The target is the putative PTS IIA-like nitrogen-regulatory protein PtsN from Methylocella silvestris: MTPEQIIGRDGVLLIEKTADKHALLATLAHRLAERAGCDEPALLAAVLKREALGSTGIGDGVAIPHARLANVKNPVGVLAILSRPVDFQAIDDKPVDVAVLLALPETGAGAALEALSCLSRRLRQSGLRADLRRAVSSGAAYEILCADRKP

The starting design is a 73-residue minibinder: MKKYARQLLKDLESAGDDLKKLKEILKKIMKQYPYTFSFFKEPFEELMKKGSSKALKSLLIQMIEFIEDEEKQ

Modelled complex:
Amino acid sequence: MTPEQIIGRDGVLLIEKTADKHALLATLAHRLAERAGCDEPALLAAVLKREALGSTGIGDGVAIPHARLANVKNPVGVLAILSRPVDFQAIDDKPVDVAVLLALPETGAGAALEALSCLSRRLRQSGLRADLRRAVSSGAAYEILCADRKP
Amino acid sequence: MKKYARQLLKDLESAGDDLKKLKEILKKIMKQYPYTFSFFKEPFEELMKKGSSKALKSLLIQMIEFIEDEEKQ
């Protein structure tokens, strides 16, 4: 499973700023609902319910908010890069400027765990977040996300 | 084994911000759910070793979230 199998070219947003964490999640849920063909209010509610258990901000400006949904067959997500970071109550208390919202299947935890692990590994790779933050367009950011980093 | 996953949630609630108890819960997951644990080991190694109780608690919640599905397999 690769990041491009989850995100897709039309799943990347460059955002100047959002009002707060909730506004960011709402924006991501809107785009993700369009991509996944699912009910936007239900998606957002499920994401907020999961987030209430504990922040999905995993540190270094990265968050991977998610929800498990009955009608999702395969993991699908959207990536946002924010020019102005937003407070996300992340585990290292740093604001978040790189966020991926995932819609995950309720059954077959292997696929859901693979998606989370894949994106966490990719987004924590040295230099990637800096490159994403410098992208001048969503297309450029998508190419950076998908770039092969083999020596 | 939903009963074991529920016990982990109860242990987590009882542990509160006690880092020693949270690390004990982590050890239980490492031993009993190596498949689920394997997806968190590499990305969060530093957090698991040296993170705050807040950070470790957040990570444990994520692990327990998926343990139920491993029990179904």

The target site offers hydrophobic side chains, including L53, I58, I91, L113 and L116, among basic R50, R68, R121 and R124 and acidic D60, D92 and D93. The binder meets it with helices 3 and 4. All structures and outcomes here are computed, so experiments might show something different. Each mutant is made from the running best, initially the starting design, and compared with it.

## Mutant 1

Is E42N/E65A expected to keep, gain or lose binding?

Result: Likely to lose binding. Binder E42 in helix 3 normally rests against target R121, while E65 in helix 4 salt-bridges target R50 and hydrogen-bonds to target H66. The mutant cannot be placed reliably, perhaps because it removes acids facing basic residues.

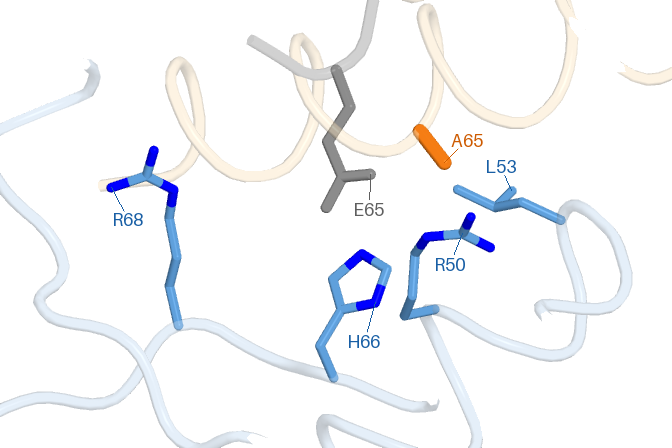
E65A near target R50, H66 and R68, with the old side chain gray, the new one orange and target residues blue. Only one of the repeated predictions is pictured each time, with dashes for its possible hydrogen bonds; only those that persist from model to model count as bonds in the text.

## Mutant 2

What does P43L do to the strength of the complex?

Result: It is predicted to strengthen it, and is carried forward. The proline's backbone hydrogen bond to target R124 gives way to light leucine contacts with target I58 and R124. Binder E46 gains a salt bridge to that arginine, while binder F44 leaves target I58. Removing proline may let helix 3 settle more favourably.

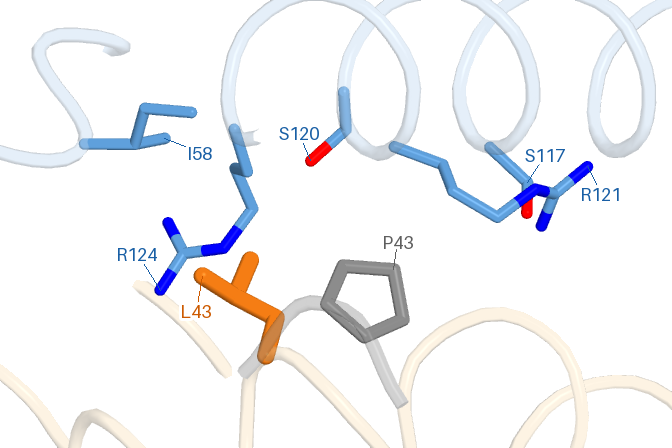
P43L near target I58, R121 and R124.

## Mutant 3

Would E42D/F44Y/I61L/K72N make the binder better?

Result: Probably not; it looks worse. Binder D42 gains a salt bridge to target R121, L61 still meets target L53, and positions 44 and 72 make no lasting contact. However, binder E65 and F66 lose their packing against target H66 and L104 respectively, which may outweigh the new bridge.

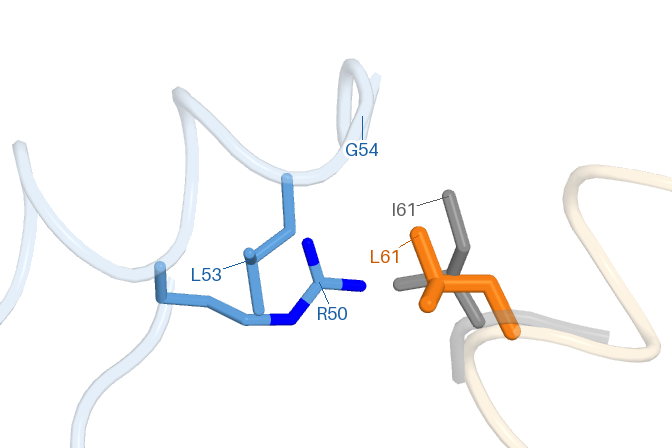
I61L near target R50, L53 and G54.

## Mutant 4

Following M30R/F39K/I61L/D69E, how does the binder compare with the running best?

Result: It is predicted to bind far worse, with no dependable bound arrangement. Binder F39 lies against target L113, E114 and S117 beforehand, I61 meets target L53, and D69 pairs with target R68. Binder M30, in helix 2, is off the interface. A charge beside target L113 could be costly, but no edit is isolated.

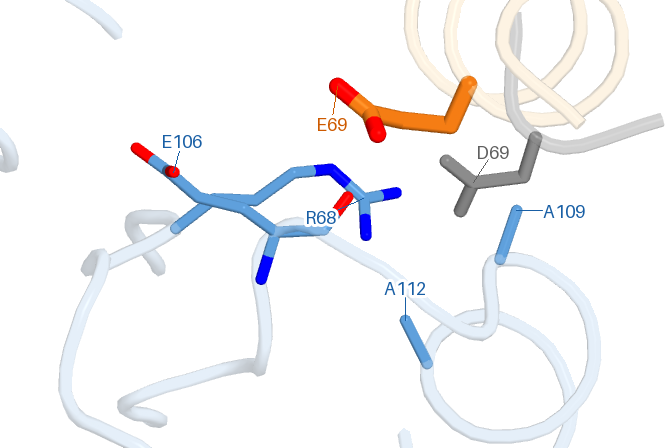
D69E near target R68 and A109.

## Mutant 5

How would you characterise the effect of T36V on binding?

Result: Strongly unfavourable, as modelled. Binder T36 in helix 3 sits against target L113, and with valine the complex becomes uncertain. Valine is similar in size but lacks the hydroxyl, which may support the binder's local structure. The target contact alone does not explain the loss.

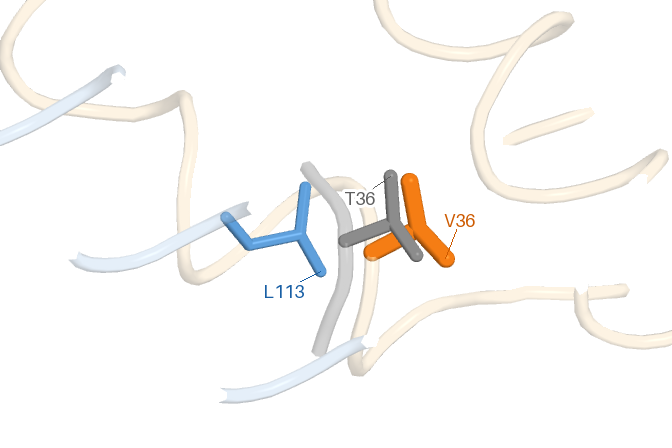
T36V beside target L113.

## Mutant 6

Does Y35K/F39A/K50R/Q62I weaken or strengthen binding?

Result: It strengthens predicted binding and becomes the running best. Where binder K50 only grazes target D92, arginine bridges target D60 and D92 and lies against target I91. Its broad charged group plausibly suits these acidic loops, though the edits share the credit.

Binder K35 only brushes target L113, and A39 keeps that contact while giving up target E114 and S117. Position 62 remains lightly engaged. Binder F40 gains target S117, and binder L47 gains target I58.

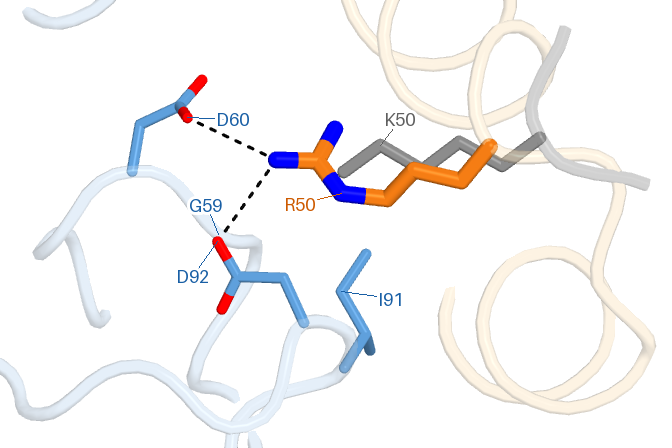
K50R near target D60, I91 and D92.

## Mutant 7

Should we expect L47I/E65G to keep, gain or lose binding?

Result: Likely to lose a great deal, with no trustworthy placement. Binder L47 ordinarily covers target I58 and I91. Glycine at 65 removes the carboxylate that holds target R50 and H66 and may loosen helix 4, although the differently branched isoleucine could also contribute.

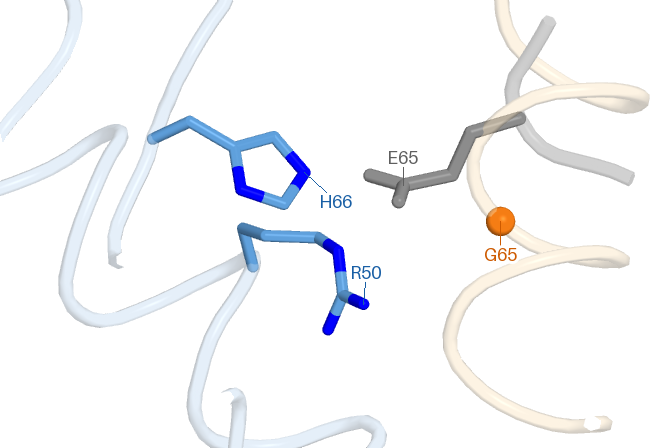
E65G near target R50 and H66.

## Mutant 8

What does E65D do to the strength of the complex?

Result: Nothing notable is predicted, so it is not kept. The shorter acid preserves the links to target R50, H66 and R68, suggesting that charge matters more than length here. Elsewhere, packing is traded: binder A55, I62 and F66 gain contacts while F40 and L47 lose some.

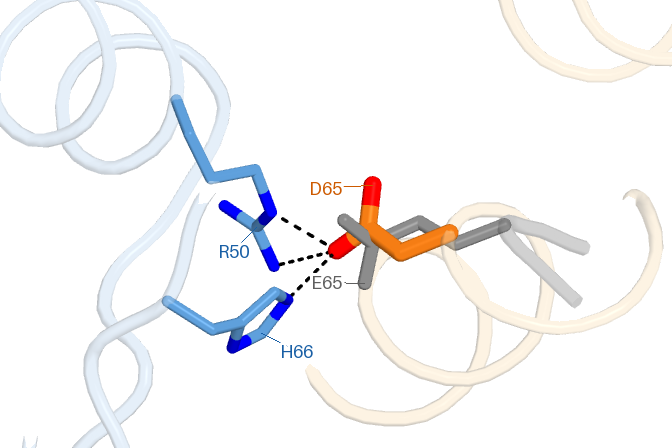
E65D near target R50 and H66.

## Mutant 9

Would E46D/L47M improve the binder?

Result: Probably not; it looks unchanged, and the running best stays. Binder D46 preserves the salt bridge to target R124. Binder M47 loses target I58 but keeps target I91, which binder A55 now also meets. Both edits conserve side-chain character, which may explain the similar outcome.

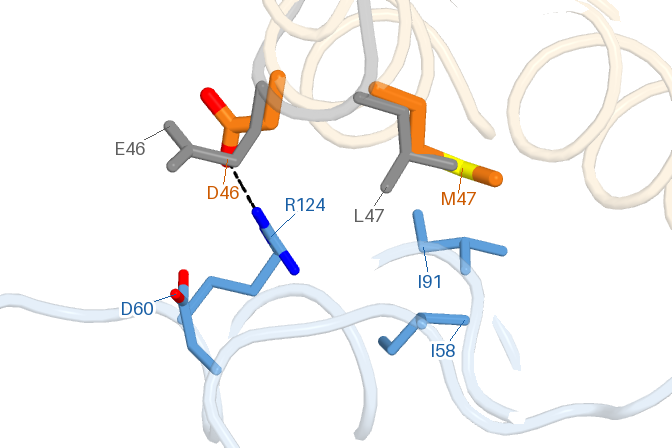
E46D/L47M near target I58, D60, I91 and R124.

## Mutant 10

After F40Y/E46S/D69E, how does binding compare with the running best?

Result: It is computed to be far worse, and the binding geometry is unresolved. Binder position 40 acquires a hydroxyl beside target L113 and L116, position 46 loses the charge that pairs with target R124, and the acid facing target R68 lengthens. Any of these could hurt.

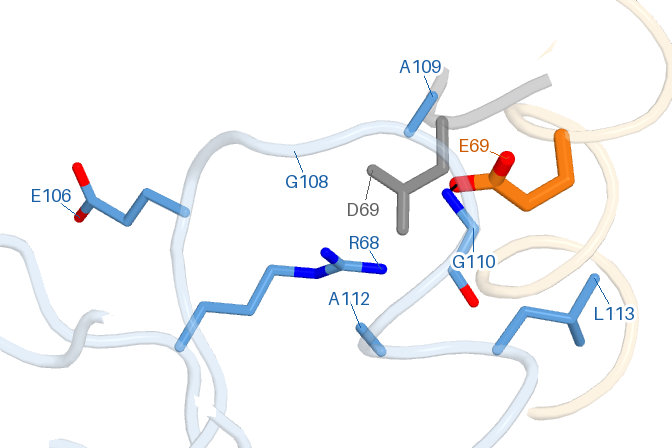
D69E near target R68 and G110.

## Mutant 11

How would you describe the effect of L43N/R50W/E65D on binding?

Result: Very unfavourable in the prediction, which finds no convincing fit. Tryptophan cannot replace binder R50's salt bridges to target D60 and D92, and asparagine replaces the leucine resting on target R124. Since E65D alone is tolerated, the other edits are the likelier causes.

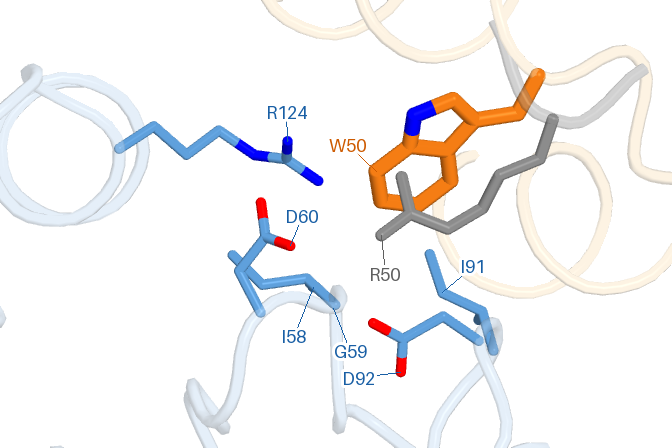
Binder R50W near target D60, I91 and D92.

## Mutant 12

Does E46D/S58A weaken or strengthen binding?

Result: It is expected to strengthen it, and both edits are kept. Binder D46 still bridges target R124 and remains near the like-charged target D60. Binder A58 trades serine's hydrogen bond to the target S55 backbone for glancing contacts with target S55 and I91. Binder L47 and R50 lose some packing, so the contacts do not explain the gain; alanine may stabilise helix 4.

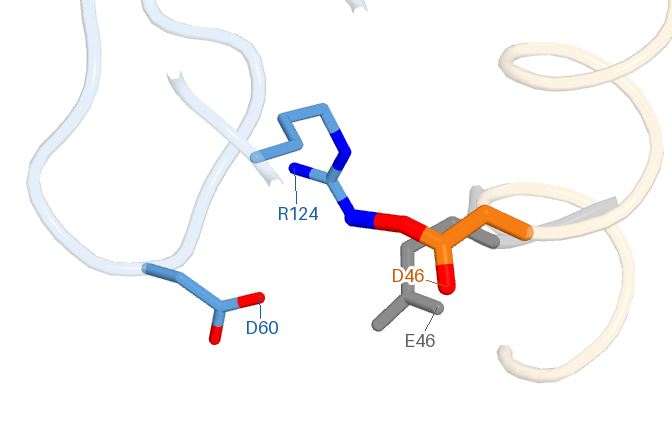
E46D near target D60 and R124.

## Mutant 13

Is K35Q/D46K/I61K/F66L likely to keep, gain or lose binding?

Result: Likely to lose heavily, with no credible docking. Binder position 35 has little contact to lose, but K46 would face the positive target R124, and K61 the hydrophobic target L53. Leucine may also underfill binder F66's place among target R68, L104, A112, L113 and L116.

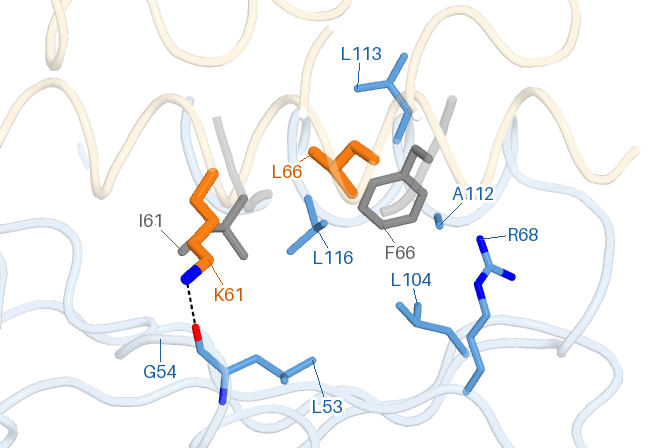
F66L/I61K near target L53, L104, L113 and L116.

## Mutant 14

What does A58V/D69E do to the strength of the complex?

Result: It is predicted to weaken it. Binder V58 settles against target I91, and E69 keeps the bridge to target R68 while adding a hydrogen bond to the target G110 backbone. These added contacts leave the decline unexplained, though valine suits helices less well than alanine.

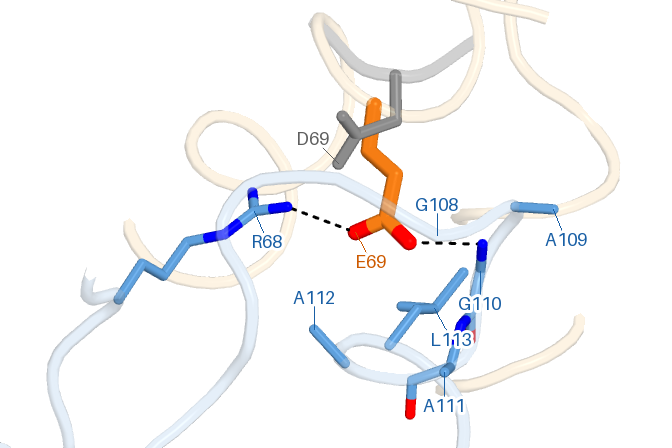
D69E near target R68 and G110.

## Mutant 15

Would E42D/L47M make the binder better?

Result: Probably, yes, and it becomes the running best. Binder position 42 exchanges a salt bridge with target R121 for a backbone hydrogen bond to target R124, while M47 stays on target I91. Binder L43 now reaches target I58, and binder R50 regains target I91. Both edits appeared in earlier mutants that brought no gain, so their value may depend on context.

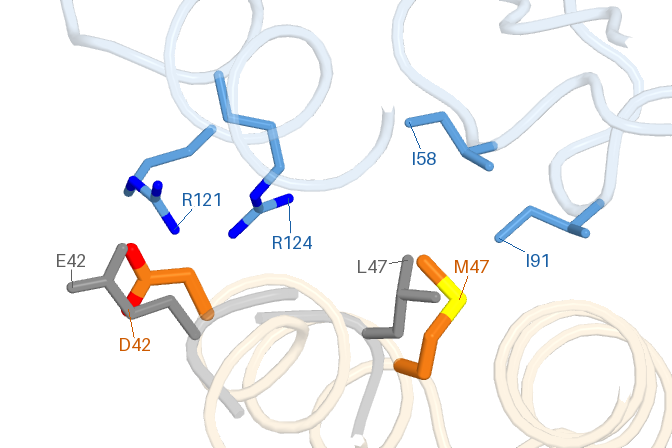
L47M/E42D near target I58, I91, R121 and R124.

## Mutant 16

Following L12M/Y33F/E71A, how does the binder compare with the running best?

Result: It is modelled to bind better, and the edits are carried forward. Binder positions 12 in helix 1, 33 in a loop and 71 in helix 4 make no persistent target contact before or after, and binder F66 loses target L104. The contacts offer no explanation; an effect on the binder's own fold is possible.

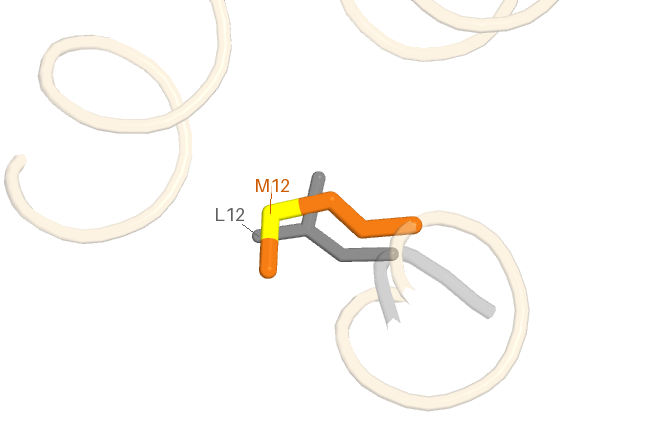
L12M, with no target residue close enough to draw.

## Mutant 17

How would you characterise the effect of R50Y/I62Q/F66W?

Result: Strongly unfavourable for predicted binding, leaving the binder's position uncertain. Tyrosine lacks the charge that pairs with target D60 and D92, and tryptophan may crowd target A112, L113 and L116. Glutamine restores the starting residue at lightly engaged binder position 62. Their effects cannot be separated.

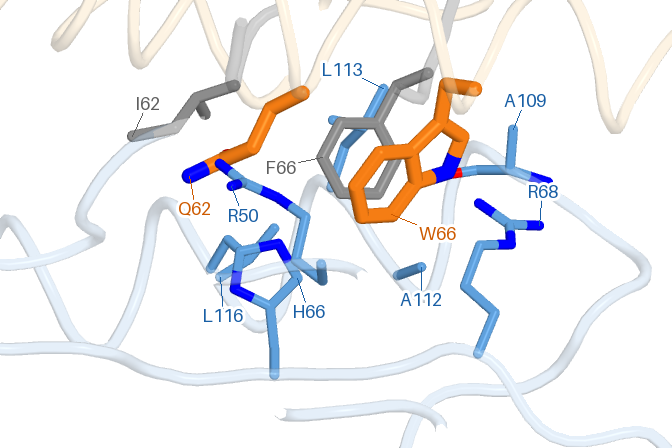
F66W/I62Q near target R50, R68, L113 and L116.

## Mutant 18

Does I61L/E65D weaken or strengthen binding?

Result: Neither; predicted binding is about steady, and the edits are not kept. Binder L61 still meets target L53, D65 retains the polar links to target R50, H66 and R68, and binder F66 regains target L104. Both edited positions seem to accept a close chemical relative.

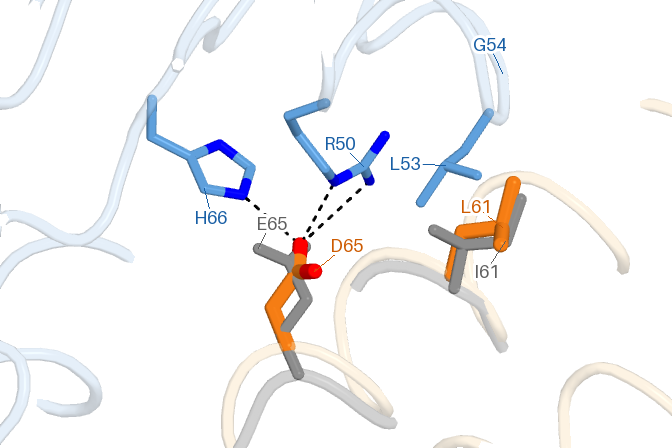
E65D/I61L near target R50, L53 and H66.

## What the target wants

The overall best is mutant 16, predicted to be far better than the start, with a confidently modelled interface: MKKYARQLLKDMESAGDDLKKLKEILKKIMKQFPKTFSAFKDLFEDMMKRGSSKALKALLIIMIEFIEDEAKQ

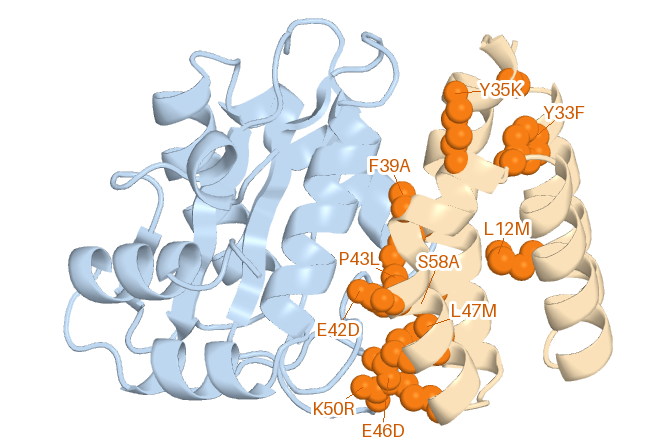
The final complex, with the target pale blue, the binder pale orange and side chains that differ from the start as orange spheres.

This design carries L12M/Y33F/Y35K/F39A/E42D/P43L/E46D/L47M/K50R/S58A/Q62I/E71A. The predictions favour hydrophobic contacts along helices 3 and 4: binder F40 and F66 against target L113 and L116, leucine at 43 by target I58, methionine or leucine at 47 on target I91, and isoleucine or leucine at 61 on target L53.

Around these they favour complementary charges: binder R50 for target D60 and D92, binder K54 for target D93, and acids at binder 46, 65 and 69 for target R124, R50 and R68 respectively. Either acid appears acceptable at 46 and 65, whereas every mutant containing D69E fares worse, always alongside other edits.

The clearest things to avoid in the binder are valine in place of T36 and proline at 43, each judged from a single edit. Combined edits also argue against removing the acid at 46 or 65, putting an aromatic residue at 50, replacing F40 or F66, and placing lysine at 39 or 61.